The starting design was a 120-residue helical minibinder set against probable plastid-lipid-associated protein 11 (PAP11), a chloroplast protein of Arabidopsis thaliana.

Target sequence: CSIFANPAQRAKRKLLELISEEDRGLRTQKDPKKRDEIVNAIESMTVIGRSSITTDDSLSATWRLLWTTEKEQLFIIEKAGLFGTTAGDVLQVIDVNKRILNNVITFPPDGVFFVRSDIDIASPQRVNFRFNSAVLRGKNWELPLPPFGKGWFENVYMDGEIRVAKDIRGDYLIVDRAPYNWTESFV

Starting design: DPFEELLKAWEALERLARALKLDPESPEAYLELAKALLRLAKALARLAVEEDRAGNYQEALLLYFQAIWALFRALFELELALEQETDPSRREQLERLIKELEDKIREYLERARQLEEKLS

Predicted structure:
């Protein structure tokens, strides 16, 4: 057996090291050099993942945000303090067979904002989505909100641990598989 | 009927947001959406005050959270507009509006907390 990581494992480790202290992307927003460095590492992962199918049943999971450039998610995370709270885990909950995606932002202990979407598989690596509803939930109340949006994302790399994606706006997303399943269950 | 007017504002907002997603990425588009969201938030807050005065504290609380949501969405749209605006005078105008919206969110949050105390 080899004592050295293969090239793919080295590229993955470098990417994860680069993003590890970026506060899910909040620090990266203020550091164009760091952003470029991470994007270059993502392109290495894209080459490794080229021609793989990243839209099969293994895409179905609760995915937890490690890093993103997506401005709306980062805005919500950054401004959680305005509401006297801190954003907890940020999730994508995907079920390919049911054709659903929920984008979730948690605000412990009881708060959650989530957006329900319909998805369809457009290609071996591309998923189209359309938002169909959104909910803001607190301890003893739930508020339906109007959803806005549609688009696509492309999973350029996926393995048993992480997924790396880019979307229609040119934004990037790096997520890992959460050790739990998230559901819409309410108190 | 103030509730009917709220529903009309909500539906008009949805149509505007959908239309702007077909032609996004201009400061003017973000500003117009933010203005529409601000009008919605003011209408929601007025209804919340009426419900509070009528003793309907749970309804008032939910209306304030809807107003806060609208303001928060407006704030995001203004941040996008500011990011793309290059004229110093217009940037200053956007920055003032952003601060006003943040102050309004804090105000409505404080009112929401007071209502939660009445319900507990």
């Amino acid at each position: 057996c080899s004592i050295f990581a293969n090239p793919a494992q080295r590229a993955k480790r470098k990417l994860l090291e680069l993003i590890s202290e970026e506060d899910r992307g909040l620090r990266t927003q203020k550091d164009p050099k760091k952003r470029d460095e991470i994007v270059n590492a993502i392109e290495s992962m894209t080459v490794i993942g080229r021609s793989s199918i990243t839209t099969d049943d293994s895409l179905s999971a609760t995915w937890r945000l490690l890093w993103t450039t997506e401005k709306e998610q980062l805005f919500i995370i950054e401004k959680a303090g305005l509401f006297g709270t801190t954003a907890g885990d940020v999730l994508q909950v995907i079920d390919v067979n049911k054709r659903i995606l929920n984008n979730v932002i948690t605000f412990p202990p009881d708060g959650v904002f989530f957006v329900r979407s319909d998805i369809d598989i457009a290609s071996p690596q591309r998923v189209n989505f359309r938002f169909n509803s959104a909910v803001l939930r607190g301890k003893n109340w739930e508020l339906p909100l109007p959803p806005f949006g549609k688009g696509w994302f492309e999973n350029v790399y996926m393995d048993g641990e992480i997924r790396v994606a880019k979307d229609i706006r040119g934004d990037y997303l790096i997520v890992d598989r959460a050790p739990y399943n998230w559901t819409e269950s309410f108190v | 009927d103030p509730f009917e007017e709220l529903l009309k504002a909500w539906e008009a907002l949805e149509r505007l947001a959908r239309a702007l997603k077909l032609d996004p990425e201009s400061p003017e588009a973000y500003l117009e959406l933010a203005k529409a969201l601000l009008r919605l938030a003011k209408a929601l807050a007025r209804l919340a005050v009426e419900e509070d005065r009528a003793g309907n504290y749970q309804e008032a609380l939910l209306l304030y959270f809807q107003a806060i949501w609208a303001l928060f969405r407006a704030l995001f749209e203004l941040e996008l507009a500011l990011e793309q605006e290059t004229d110093p005078s217009r940037r200053e105008q956007l920055e003032r509006l952003i601060k006003e919206l943040e102050d309004k969110i804090r105000e409505y949050l404080e009112r929401a907390r007071q209502l939660e105390e009445k319900l507990s």

Binder helix 3 supplied most of the interface. Its F65, Q66 and W69 lay along target W141, L143, L145 and P146, while its I68, F72, L75 and F76 covered a helical patch around target F75 and F83. Helix 4 leaned on target L82 and F83, and binder E83 and E102 formed salt bridges with target K71 and K79, respectively. All structures and outcomes here come from computation, not measurement.

## Candidate 1

After K21W+F72Y+R73S+F76T+L109I, the predicted affinity was lower than the starting design's. The binder sat differently: its Y72 met target K71 and E72 instead of the hydrophobic patch, its T76 and W21 reached target R169 and R130, and its I109 lost target F83. Disturbing two central phenylalanines may have cost the original fit, but no swap was isolated.

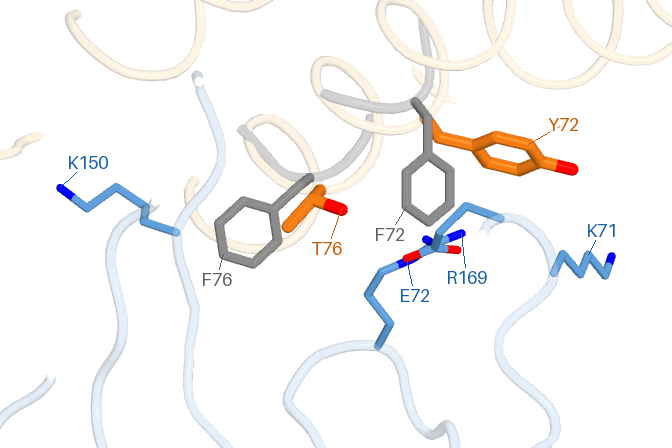
F72Y and F76T near target K71, E72, K150 and R169, with the old binder laid onto the new pose (old side chains gray, new orange, target blue). Throughout, dashed lines are the polar contacts of just the one model drawn; some don't hold up in repeat predictions, and the text doesn't count them.

## Candidate 2

In the presence of F3L+L7W+W10L+A70Y+E77Y, predicted binding appeared enhanced, making this the best design so far. Binder position 10 let go of target P146, which the new Y70 only grazed, and the other swaps made no lasting contact. The benefit may have been indirect, since binder W69 gained target F113 and binder R73 formed a salt bridge with target E72.

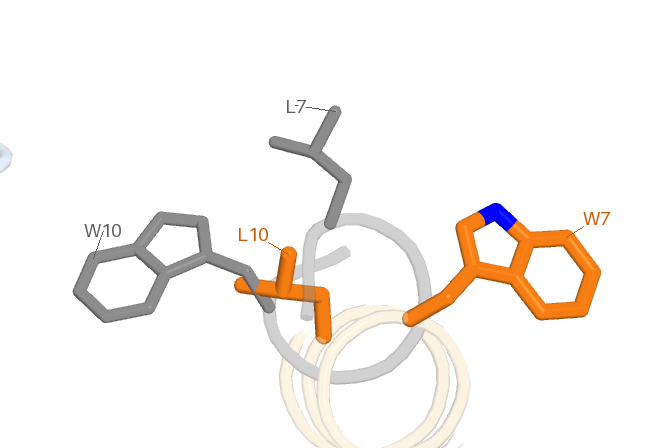
L7W and W10L, with the old binder laid onto the new pose and no target residue close enough to draw.

## Candidate 3

Upon A17L, the complex was predicted to form about as readily, and the swap was set aside. The longer side chain reached target F148, perhaps offset by the loss of binder Q66's contact with target L143 and binder E79's salt bridge to target K79.

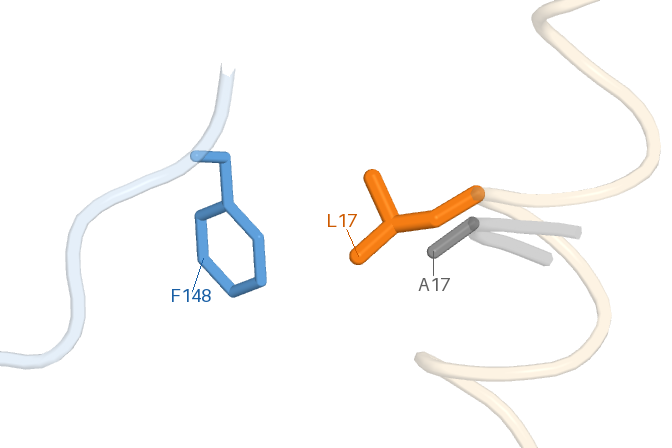
A17L beside target F148.

## Candidate 4

After E14L+R18Y+R113Y, the computed affinity was about the same, so none was kept. Binder L14 settled against target F148, and Y18 stayed clear. Binder Y113 hydrogen-bonded to the backbone of target F83, a residue the arginine had only brushed. The added contacts brought no evident benefit.

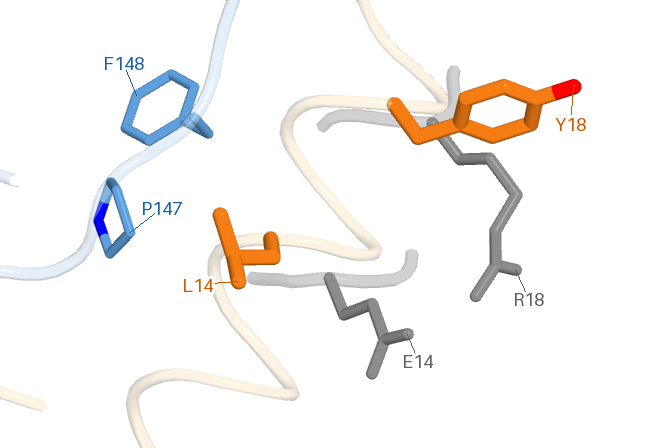
E14L and R18Y near target P147 and F148, with the old binder laid onto the new pose.

## Candidate 5

In the presence of F72L, modelled binding appeared unaffected, and phenylalanine stayed. Leucine held target F83 but gave up target F75, I76 and K79. New contacts with target P147 and F148 elsewhere may have compensated for the smaller side chain.

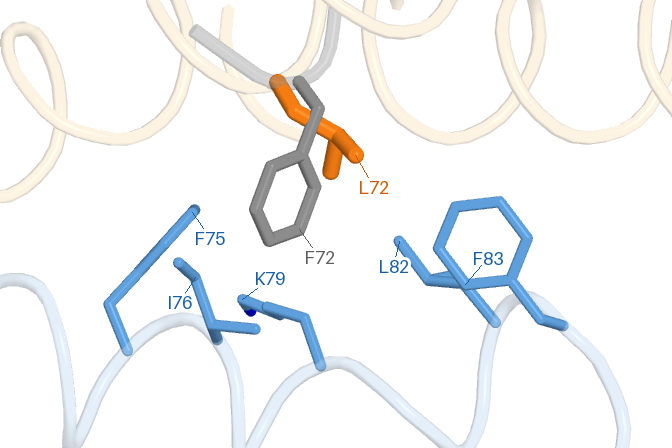
F72L among target F75, I76, K79, L82 and F83.

## Candidate 6

Upon Y70A+Y77E, which restored two starting residues, the complex was predicted to form less readily. Position 70 lost its light touch on target P146, and position 77 had no steady contact either way. However, binder L61 and L62 left target W141, and binder W69 left target F113. The tyrosines were retained, and one or both probably helped seat helix 3.

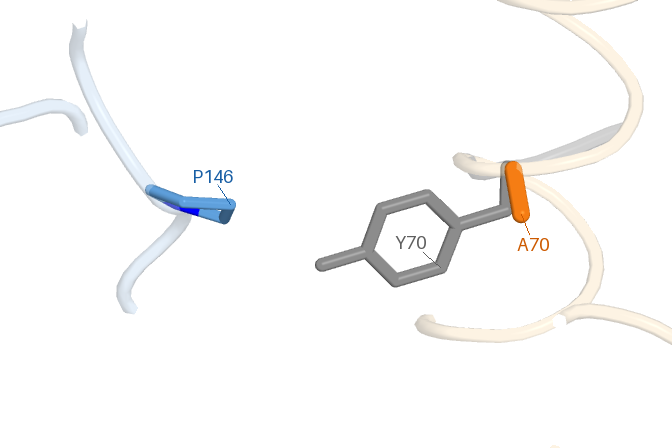
Y70A beside target P146.

## Candidate 7

After L3E, the expected affinity was essentially the same, and the best design so far stood. Neither side chain engaged the target, which may explain the tolerance, though contacts with target F148 and K139 appeared elsewhere.

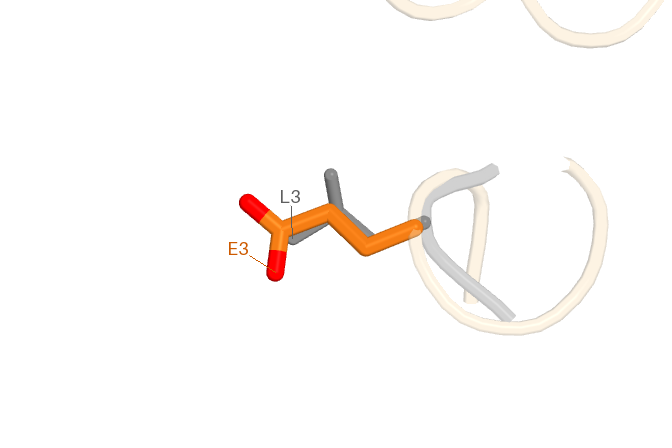
L3E, with no target residue close enough to draw.

## Candidate 8

In the presence of L3E+A36L+A43L+L47A+R113Y, predicted binding appeared slightly enhanced, and all five were carried forward. Only Y113 touched the target, again bonding to the backbone of target F83. Since L3E and R113Y had each appeared in neutral candidates, repacking around the three helix 2 swaps may have contributed.

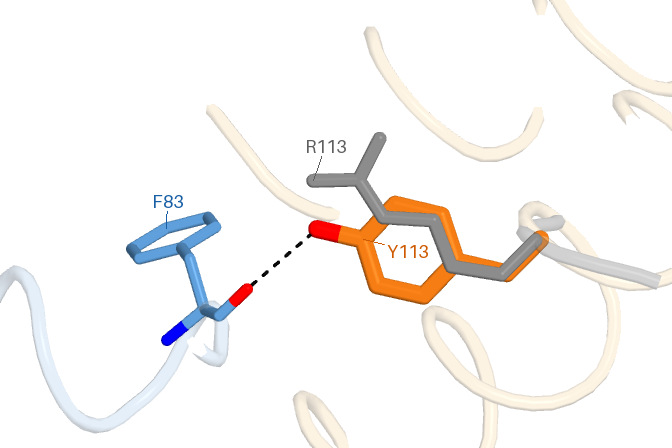
R113Y beside target F83.

## Candidate 9

Upon F76I+E102T, the modelled complex formed far less readily, and both were dropped. Isoleucine kept target E72 and F75 but lost target K71. Threonine still touched target L82 but could not pair with target K79, which also lost its salt bridge to binder E79. Poorer packing and lost charge pairing may both have mattered.

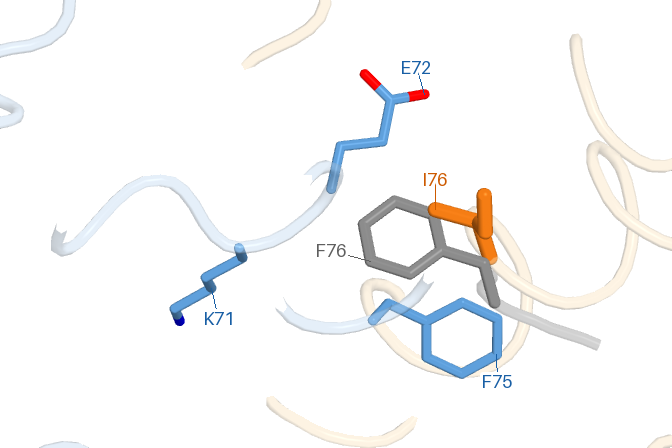
F76I against target K71, E72 and F75.

## Candidate 10

After L10W+F65I+W69Y, the predicted affinity was about the same, and nothing was adopted. Binder I65 kept target W141 and added target L143, binder Y69 held target F113 and L145 as tryptophan had, and W10 found no stable partner. This strand surface seemed to accept other hydrophobic or aromatic shapes.

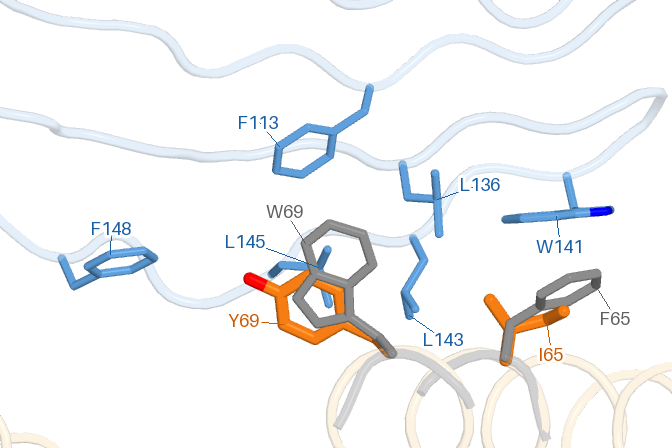
W69Y and F65I with target F113, L136, W141, L143, L145 and F148.

## Candidate 11

In the presence of W7K+A17L+L40A+L109M, computed binding appeared slightly enhanced, and this became the best design so far. Binder L17 reached target F148, methionine replaced leucine against target F83, and positions 7 and 40 stayed off the interface. Binder F65 and F72 added target L136 and L82, respectively. A17L alone had been neutral on an earlier design, so the gain could not be assigned to it.

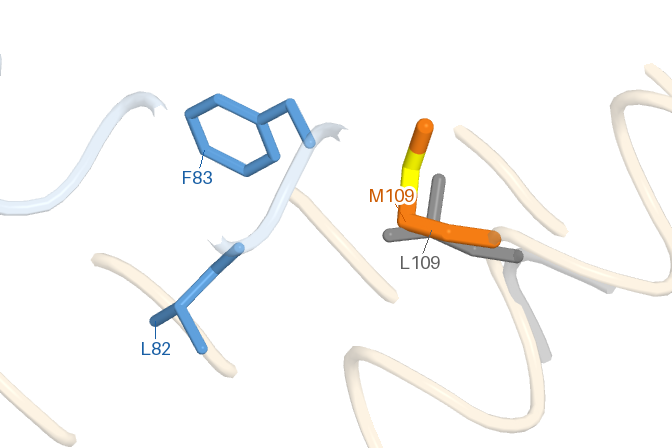
L109M beside target L82 and F83.

## Candidate 12

Upon E14L+R18Y+K21E, the complex was expected to form about as readily, and the swaps were left out. Binder L14 skimmed target F148, and Y18 again stayed clear. Binder K21 had rested on target G149, whereas glutamate only grazed target G149 and K150, making no salt bridge despite the opposite charge nearby.

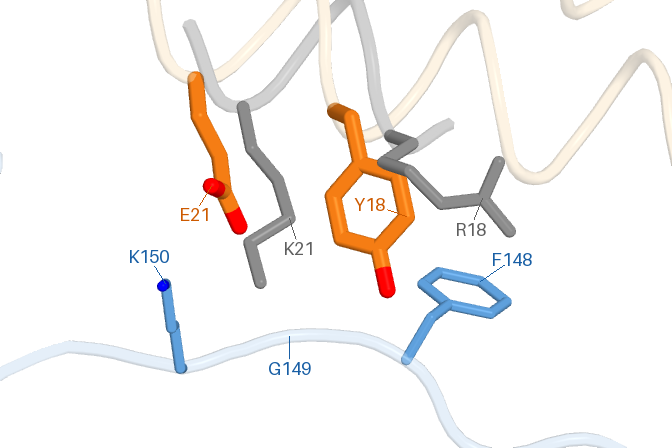
K21E and R18Y near target F148, G149 and K150.

## Candidate 13

After F76N, the predicted affinity was lower, so phenylalanine remained. Like isoleucine, asparagine kept target E72 and F75 but lost target K71, and binder R73's salt bridge to target E72 also broke. This lone swap suggested that the site preferred a broad ring able to lie along the lysine's carbon chain, consistent with the threonine and isoleucine candidates.

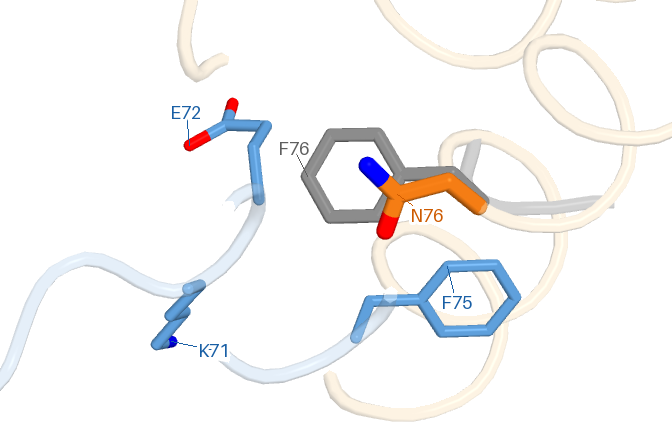
F76N against target K71, E72 and F75.

## Candidate 14

In the presence of L75Y+I105M, modelled binding appeared unaffected, and neither was kept. Binder Y75 retained target F75, added target K79 and L82, and hydrogen-bonded to that lysine. Binder M105 extended from target L82 to F83. Losses elsewhere, including binder E102's salt bridge to target K79, may have cancelled these gains.

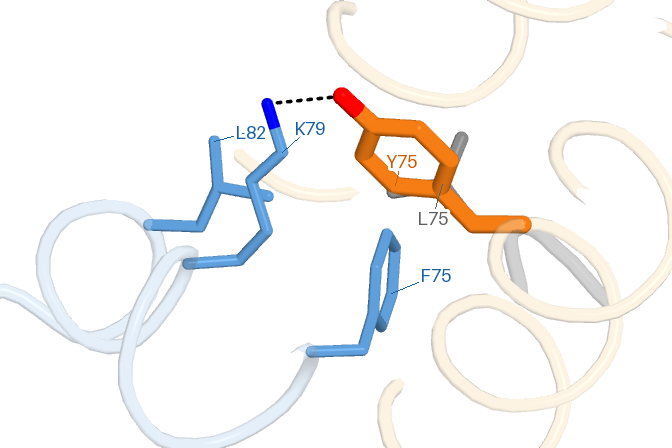
L75Y with target F75, K79 and L82.

## The resulting design

Candidate 11 was the best overall, carrying the swaps of candidates 2 and 8 beneath its own. It was predicted to bind far better than the start, with a confidently modelled interface.

Final sequence: DPEEELKKALEALERLLRALKLDPESPEAYLELAKLLLRAAKLLARAAVEEDRAGNYQEALLLYFQAIWYLFRALFYLELALEQETDPSRREQLERLIKELEDKIREYMERAYQLEEKLS

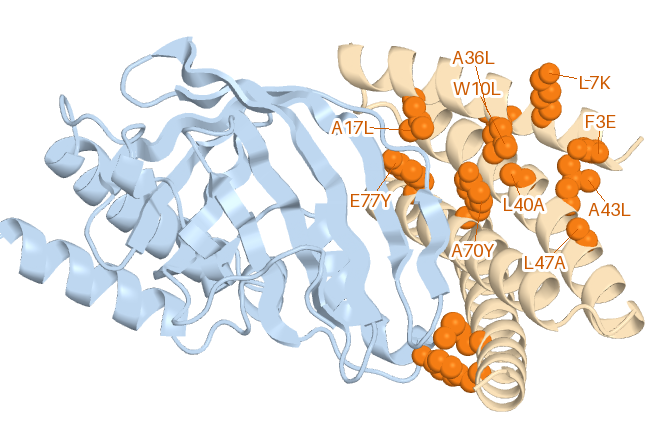
The whole final complex, target pale blue and binder pale orange, with side chains that differ from the start as orange spheres.

The predictions favored a hydrophobic helix 3 face spanning two target patches. Binder F65 and W69 covered the strands around target W141 and L145, and tolerated isoleucine and tyrosine. Binder I68, F72, L75 and F76, with I105 and M109 from helix 4, covered target F75, L82 and F83. The evidence for phenylalanine was clearest at binder position 76, while 72 accepted leucine. Around this core, binder R73, E83 and E102 paired with target E72, K71 and K79, and binder Y113 and E116 bonded to the target backbone.

The predictions argued against smaller side chains at binder position 76, especially alongside loss of the acid at 102, and against removing binder Y70 and Y77 together, despite their scant direct contact. Simply adding contacts at target F148 was not enough to improve predicted binding.